Side-chain edits to a minibinder for an actinomycete heme-binding protein

A phenylalanine, set in a loop just ahead of a proline, a methionine and another proline, marked the site studied on the heme-binding protein from Actinomycetes. The structures and binding outcomes described here were all computed, and none was measured in an experiment.

The target sequence, possibly one domain of the protein, was: MSTLNLETTARIVAAGREAATGIGVAMSIAIVDPAGNLVEFQRMDGAWLGSVDIAQRKARTSALFPMPSSVLGEMSQPGGPIYGIETSNGGLVSFGGGFPLAAADGTVIGAVGVSGGLVEQDVAVAEAVVKAV

The starting binder, a 69-residue minibinder, was: HLSEEEEREREKEVRFYRALLKNMPRGFFNLLRYMKDNGYSKDDIERVEKYFEKYFEKLEKAFEEVLKQ

Predicted structure:
């Protein structure tokens, strides 16, 4: 089992930037450890300012459960069984763009959060980060 | 017949789904434990359980499709 180190986070965030560039959208990309502490953050030039906090909170969502952020969000809609859970853990963002990061043996080593485009674009970029681990 | 690049991309997708399938049960069990400990209704807990079953089944099917490539 390994933890996230600088070399790994640099490589996988670069993969995210490359994917975002390929679809023409500027993103904020955040990596957190399993406890939700920020490890790496990059804002691409032109990413809107609201994406900075949102990317980080998507990453926290995905580390702390762990689960993709959209999975939590689907259950927390108005009328859903955990509506309002986003107010926990210092505030979470639960729409798509967050995923756990895992080592080869399946151990969760952290999470990624991406924001800056449409939700499906954020998801695609976040998936590129996960696939680079 | 896949190229080297296509096979590399397939291997990345295999790792992606394998990691999700391995970790999703833990995420849902943590959530369910939290709900039970914090007074959520039995109906709400059952709704989360049913959502997990549906989502996990969908992931398993997607993984099977990747493995067929």
């Amino acid at each position: 089992m390994s933890t996230l180190n600088l070399e790994t986070t640099a490589r996988i965030v670069a993969a995210g930037r490359e994917a975002a560039t390929g679809i023409g959208v500027a993103m904020s990309i955040a990596i957190v450890d399993p406890a939700g502490n920020l490890v790496e953050f990059q804002r691409m030039d032109g990413a809107w300012l609201g994406s900075v906090d949102i990317a980080q909170r998507k990453a926290r969502t995905s580390a702390l459960f762990p689960m993709p952020s959209s999975v939590l969000g689907e259950m927390s809609q108005p009328g859903g069984p955990i509506y309002g859970i986003e107010t926990s853990n210092g505030g979470l963002v639960s729409f798509g763009g967050g995923f756990p990061l895992a080592a080869a043996d399946g151990t969760v080593i952290g999470a990624v959060g991406v924001s800056g485009g449409l939700v499906e674009q954020d998801v695609a970029v976040a998936e590129a980060v996960v696939k680079a681990v | 017949h896949l190229s080297e690049e296509e096979e590399r991309e397939r291997e990345k997708e295999v790792r992606f789904y394998r990691a999700l399938l391995k970790n999703m049960p833990r995420g849902f069990f943590n959530l369910l434990r939290y709900m039970k400990d914090n007074g959520y209704s039995k109906d709400d807990i059952e709704r989360v359980e049913k959502y997990f079953e549906k989502y996990f089944e969908k992931l398993e099917k997607a993984f099977e499709e990747v493995l067929k490539q």

The binder's first helix ran from target K131, past the loop holding F65, to I82. Its second helix lay against target V71, E74, M75 and P81. Each variant was made from the running best and compared with it, and edited positions always refer to the binder.

The first variant, R to K at position 26, left predicted binding about the same. The arginine had only grazed target F65, P66 and V108, while the lysine rested on P66. Either long, positive side chain seemed acceptable, and the starting design remained the running best.

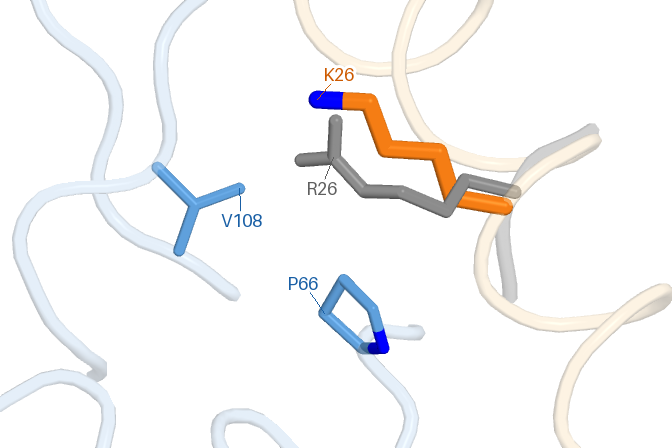
R to K at position 26 beside target P66 and V108, with the old side chain gray, the new one orange and target residues blue. Throughout, dashed lines are the polar contacts of just the one model drawn; some don't hold up in repeat predictions, and the text doesn't count them.

N to V at position 23 was predicted to improve binding. The asparagine had hydrogen-bonded to the backbone of target G106 and touched V108. Valine gave up that bond but lay against both P100 and V108, suggesting that this nonpolar patch favored a small hydrophobic group. This variant became the running best.

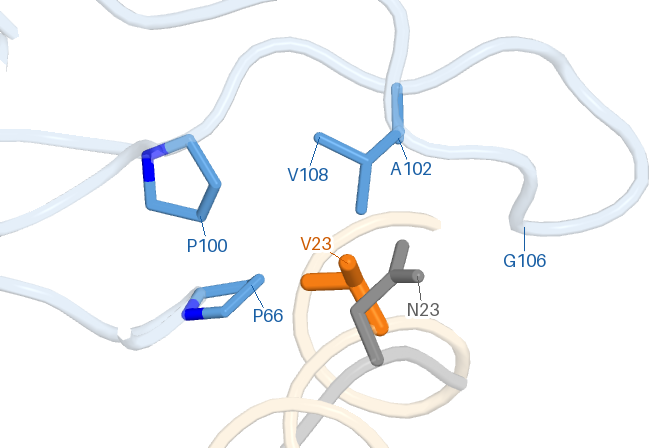
N to V at position 23, with target P100, G106 and V108.

Combining F to E at position 16, F to L at position 28 and Y to K at position 51 gave a poorer predicted binder. Binder F16 had covered target F99, E127, V130 and K131; glutamate lost F99 and brought its negative charge near E127. The lysine kept target M75 but lost the tyrosine's contact with V71 and hydrogen bond to E74. Position 28 stayed marginal, so either of the other edits could plausibly have been responsible.

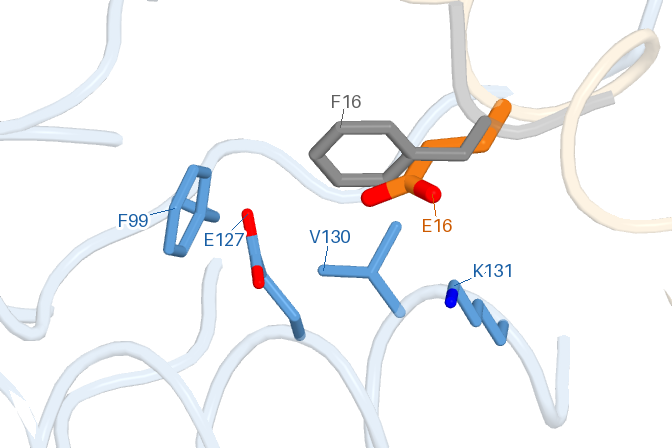
F to E at position 16, with target F99, E127, V130 and K131.

With K to N at position 22, G to N at position 27 and L to M at position 31, the modelled interface deteriorated sharply. Binder L31 had reached target F65, M67, L72, M75 and I82, whereas methionine kept only M75 and I82. The asparagine at 27 put a polar group against target F65 and P66, and the one at 22 bonded to the A104 backbone. Poorer filling of the hydrophobic surface was a likely cause, though no edit was isolated.

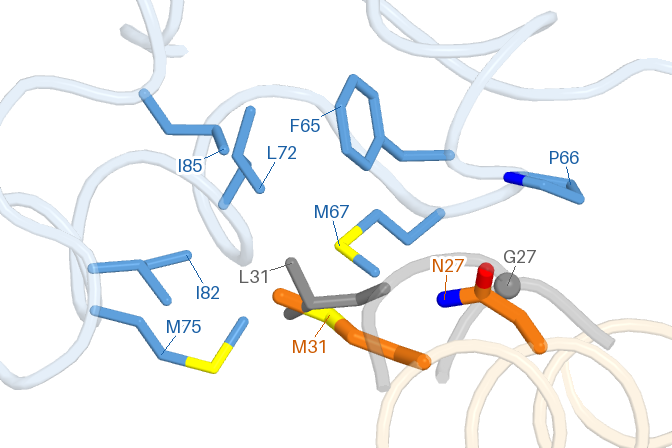
L to M at position 31 and G to N at position 27, with target F65, P66, M67, L72, M75 and I82.

The variant with E to A at position 13, L to P at position 20 and F to M at position 28 was far inferior by the score. Alanine removed a salt bridge to target K131, and proline lost the leucine's contacts with P68 and P100. Methionine, like its predecessor, only brushed target M67. Proline lacks a backbone amide hydrogen and may also have distorted the first helix.

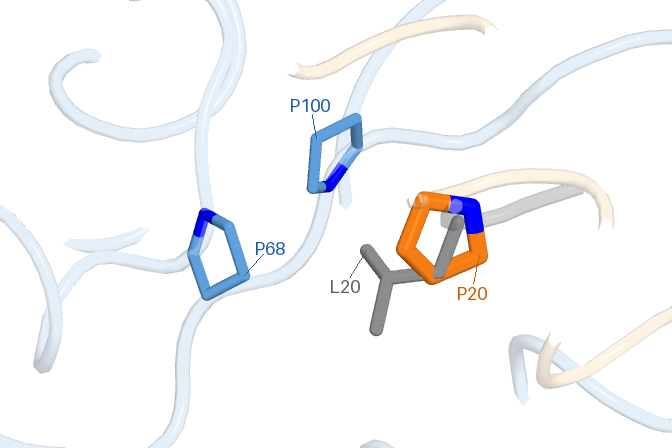
L to P at position 20, with target P68 and P100.

M to L at position 24, F to L at position 28 and R to K at position 47 together made little difference to predicted binding. Binder L24 kept target M67 but lost P68 and V71, and position 28 remained peripheral. The lysine kept target P81 without the arginine's hydrogen bond to the G79 backbone. These lost contacts appeared dispensable, and the edits were not retained.

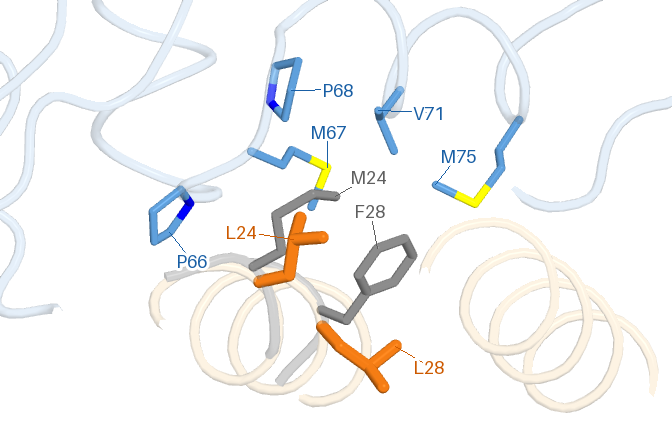
M to L at position 24 and F to L at position 28, with target M67, P68 and V71.

Predicted binding also held steady after E to S at position 13, M to L at position 24 and D to N at position 44. Serine gave up the salt bridge to target K131, leucine again kept only M67, and asparagine sat on P81 as aspartate had. The bridge therefore seemed inessential, and the running best was unchanged.

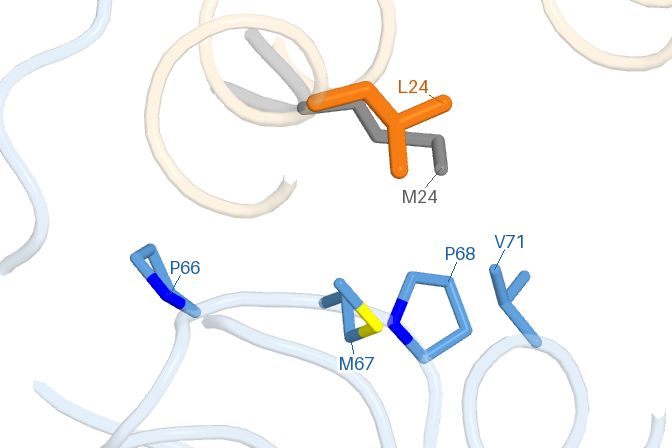
M to L at position 24, with target M67, P68 and V71.

M to L at position 24, K to R at position 58 and L to F at position 59 produced a better predicted binder. The edited residues did little to explain this: L24 loosened its hold on target M67 and P68, R58 had no lasting contact, and F59 just reached V71. Elsewhere, binder K54 gained a salt bridge to target E74 and binder Y51 met P81, perhaps because the second helix had settled differently. All three edits entered the running best.

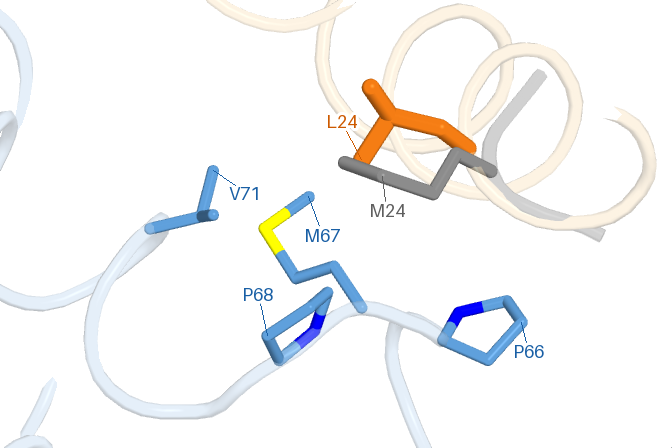
M to L at position 24, with target M67, P68 and V71.

A variant carrying E to D at position 13, V to N at position 48 and Y to F at position 51 was predicted to impair binding greatly. Aspartate preserved the bridge to target K131. Asparagine, however, withdrew from target M75 and P81, where valine had fitted, and phenylalanine kept M75 while losing E74 and P81. A polar amide probably suited this greasy surface poorly, although the missing tyrosine hydroxyl could also have mattered.

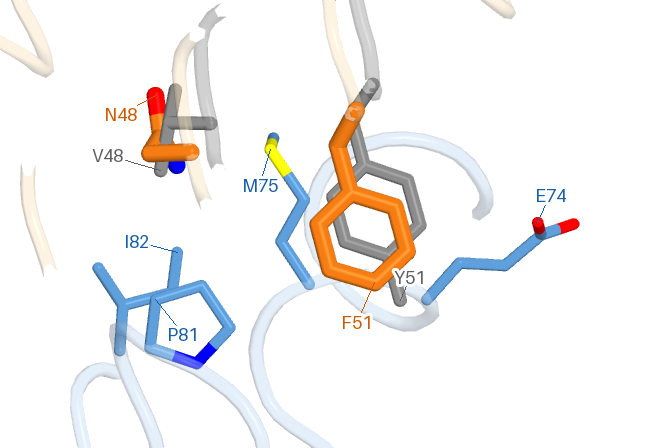
Y to F at position 51 and V to N at position 48, with target E74, M75, P81 and I82.

On its own, F to E at position 16 made the modelled interface deteriorate severely. Of the ring's partners, target F99, E127, V130 and K131, only V130 stayed in close contact, and the new carboxylate approached that of E127. The isolated edit showed that the position mattered, presumably through both hydrophobic cover and the avoidance of like charges.

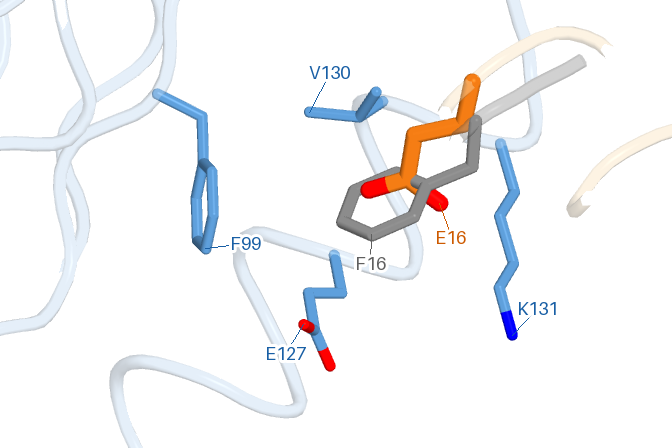
F to E at position 16, with target F99, E127, V130 and K131.

F to V at position 16, F to R at position 28 and L to K at position 31 yielded a much poorer predicted binder. The complex could not be modelled reliably, so the new contacts were unknown. In the running best, binder F28 lay on target M67, V71 and M75, and binder L31 on M75 and I82. Placing charges there while shrinking residue 16 probably removed too much hydrophobic support.

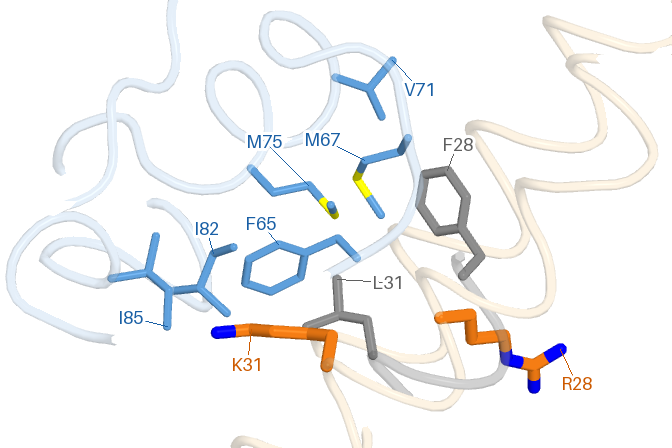
L to K at position 31 and F to R at position 28, with target M67, V71, M75 and I82.

The modelled interface improved with A to M at position 19, Y to W at position 34 and Y to R at position 40. Methionine extended onto target P100 and A102, where alanine had hardly reached A102. Tryptophan covered target F65, I82 and I85, whereas the tyrosine had lacked a stable partner. From the binder's loop, arginine kept target I82 and added hydrogen bonds to the P81 and Y83 backbone. Each edit offered a plausible gain, but their shares were not separated, and all were carried into the running best.

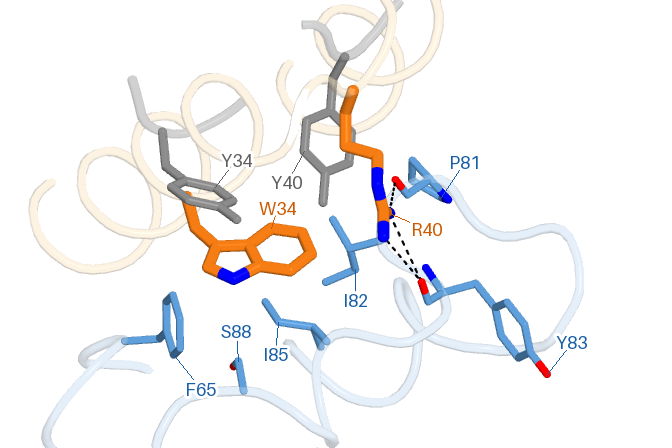
Y to R at position 40 and Y to W at position 34, with target F65, P81, I82, Y83 and I85.

F to G at position 16, M to I at position 19 and Y to W at position 51 were together predicted to impair binding severely. Glycine vacated the patch around target F99. Isoleucine exchanged target P100 for A104, and tryptophan exchanged P81 for V71. Loss of the ring at 16 was the likeliest cause, and glycine may also have weakened the helix.

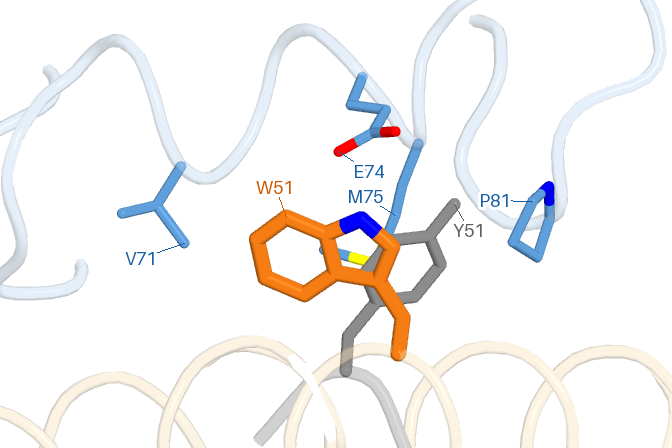
Y to W at position 51, with target V71, E74, M75 and P81.

The single edit K to E at position 54 was inferior by the score. The lysine's salt bridge to target E74 disappeared, the glutamate found no partner, and binder Y55 lost its hydrogen bond to E74. A negative charge seemed unwelcome near this acidic residue.

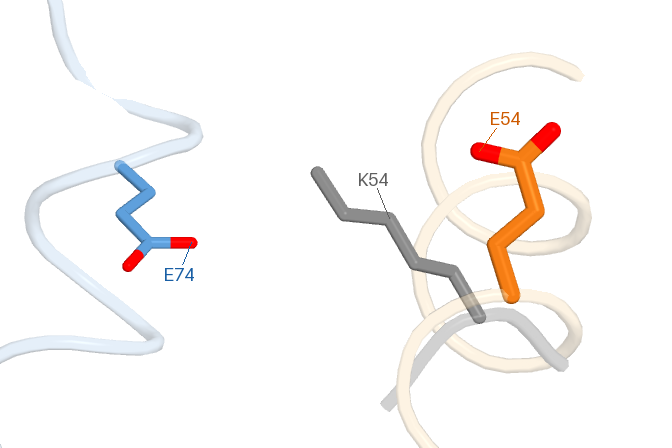
K to E at position 54, with target E74.

K to A at position 22, D to K at position 43 and A to K at position 62 left the modelled interface about as good as before. Alanine gave up a hydrogen bond to the backbone of target A104 and only skimmed that loop. Positions 43 and 62 stayed clear of the target. All three appeared tolerant, and the running best stood.

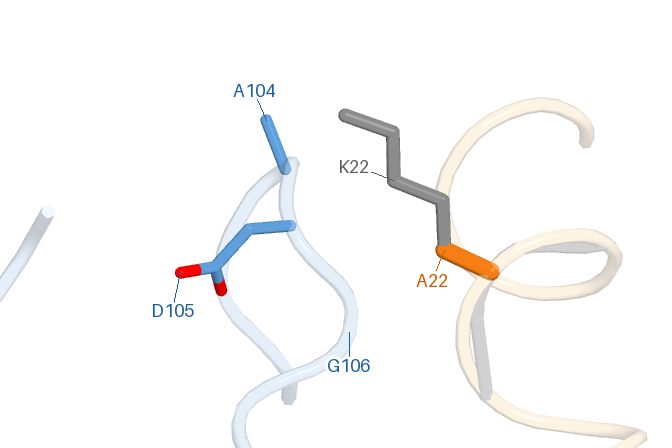
K to A at position 22, with target A104, D105 and G106.

E to R at position 13 gave a poorer predicted binder. The glutamate had formed a salt bridge with target K131, which the arginine scarcely contacted. Since serine had been tolerated here, repulsion between positive charges was a better explanation than loss of the bridge alone.

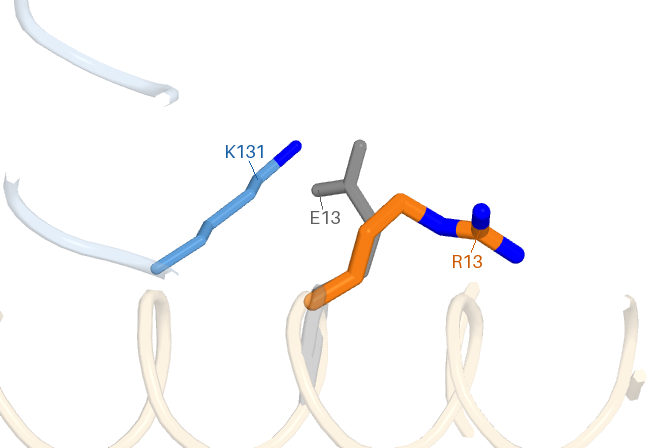
E to R at position 13, with target K131.

After E to N at position 13, F to Y at position 16 and V to H at position 23, the modelled interface deteriorated greatly. Each new residue made a hydrogen bond: asparagine to target K131, tyrosine to E127 and histidine to the G106 backbone. Yet the salt bridge was gone, and histidine lost the valine's contact with target P100. The new bonds apparently failed to offset a poorer fit, though no single edit could be blamed.

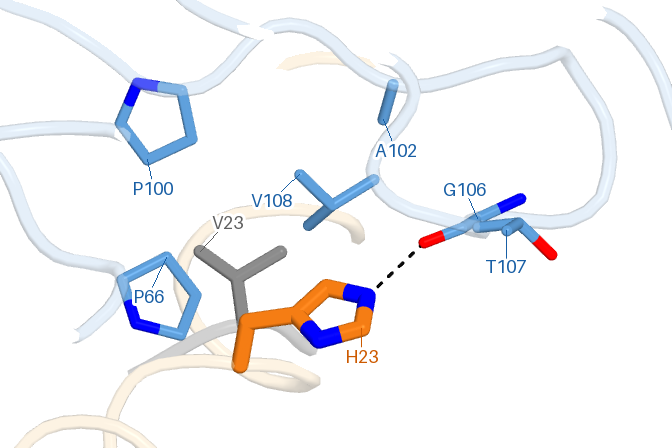
V to H at position 23, with target P66, P100, G106 and V108.

K to A at position 12, R to D at position 33 and Y to V at position 55 had no appreciable effect on predicted binding. Alanine still touched target K131, position 33 remained free, and valine kept V71 without the tyrosine's bond to E74. Binder K54 also lost its bridge to target E74 as binder Y51 gained a hydrogen bond there, suggesting that these partners could substitute for one another. The edits were not kept.

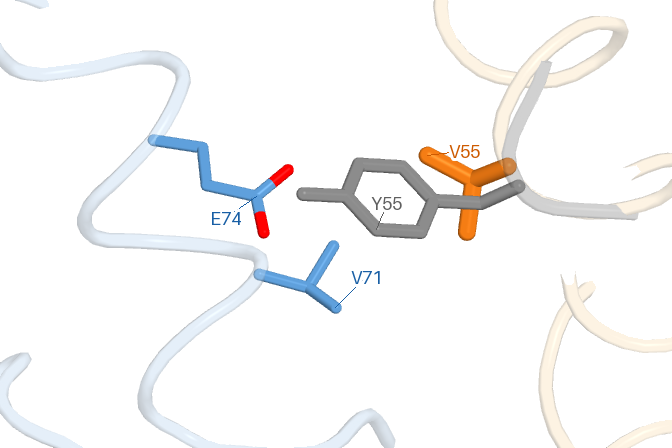
Y to V at position 55, with target V71 and E74.

The variant with E to S at position 13, V to T at position 23 and R to K at position 47 was level with the running best by the score and did not replace it. Serine hydrogen-bonded to target K131 in place of the salt bridge, and lysine kept P81 while losing G79 and G80. Threonine, shaped like valine, lost target P66 and V108 but retained P100, which may have been the more useful contact.

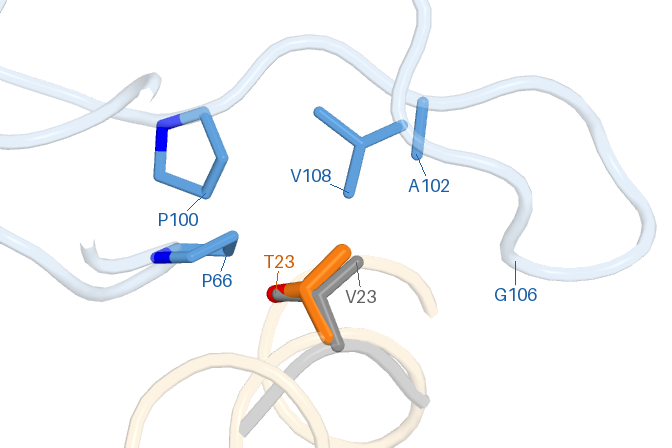
V to T at position 23, with target P66, P100 and V108.

The best design overall was thus the one completed by the edits at positions 19, 34 and 40. It carried M19, V23, L24, W34, R40, R58 and F59, and was a far better predicted binder than the start, with a confidently modelled interface.

Its sequence was: HLSEEEEREREKEVRFYRMLLKVLPRGFFNLLRWMKDNGRSKDDIERVEKYFEKYFERFEKAFEEVLKQ

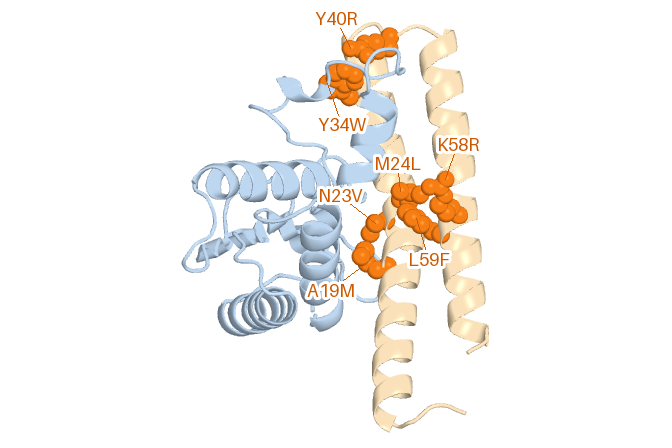
The final complex, with the target pale blue, the binder pale orange and side chains differing from the start as orange spheres.

The predictions favored a largely hydrophobic binding face. The clearest single-edit evidence supported phenylalanine at binder position 16, against target F99 and V130, and a small branched residue at 23, against target P100. Combined edits pointed less directly to binder L20 by target P68, L31 and V48 around target M75, and Y51 by target E74 and M75. Binder M19 on target P100 and A102, W34 over target F65, I82 and I85, and R40 bonding to the target backbone at P81 and Y83 were favored as a group.

Individual polar contacts were often replaceable, and binder positions 12, 22, 26, 47 and 55 tolerated the substitutions tried. The predictions disfavored like charges: a positive residue at binder position 13 near target K131, or a negative one at 16 near target E127 or at 54 near target E74. With less certainty, they also argued against proline or glycine substitutions in the first helix and against trading nonpolar contact for polar or charged groups on the target's hydrophobic surface.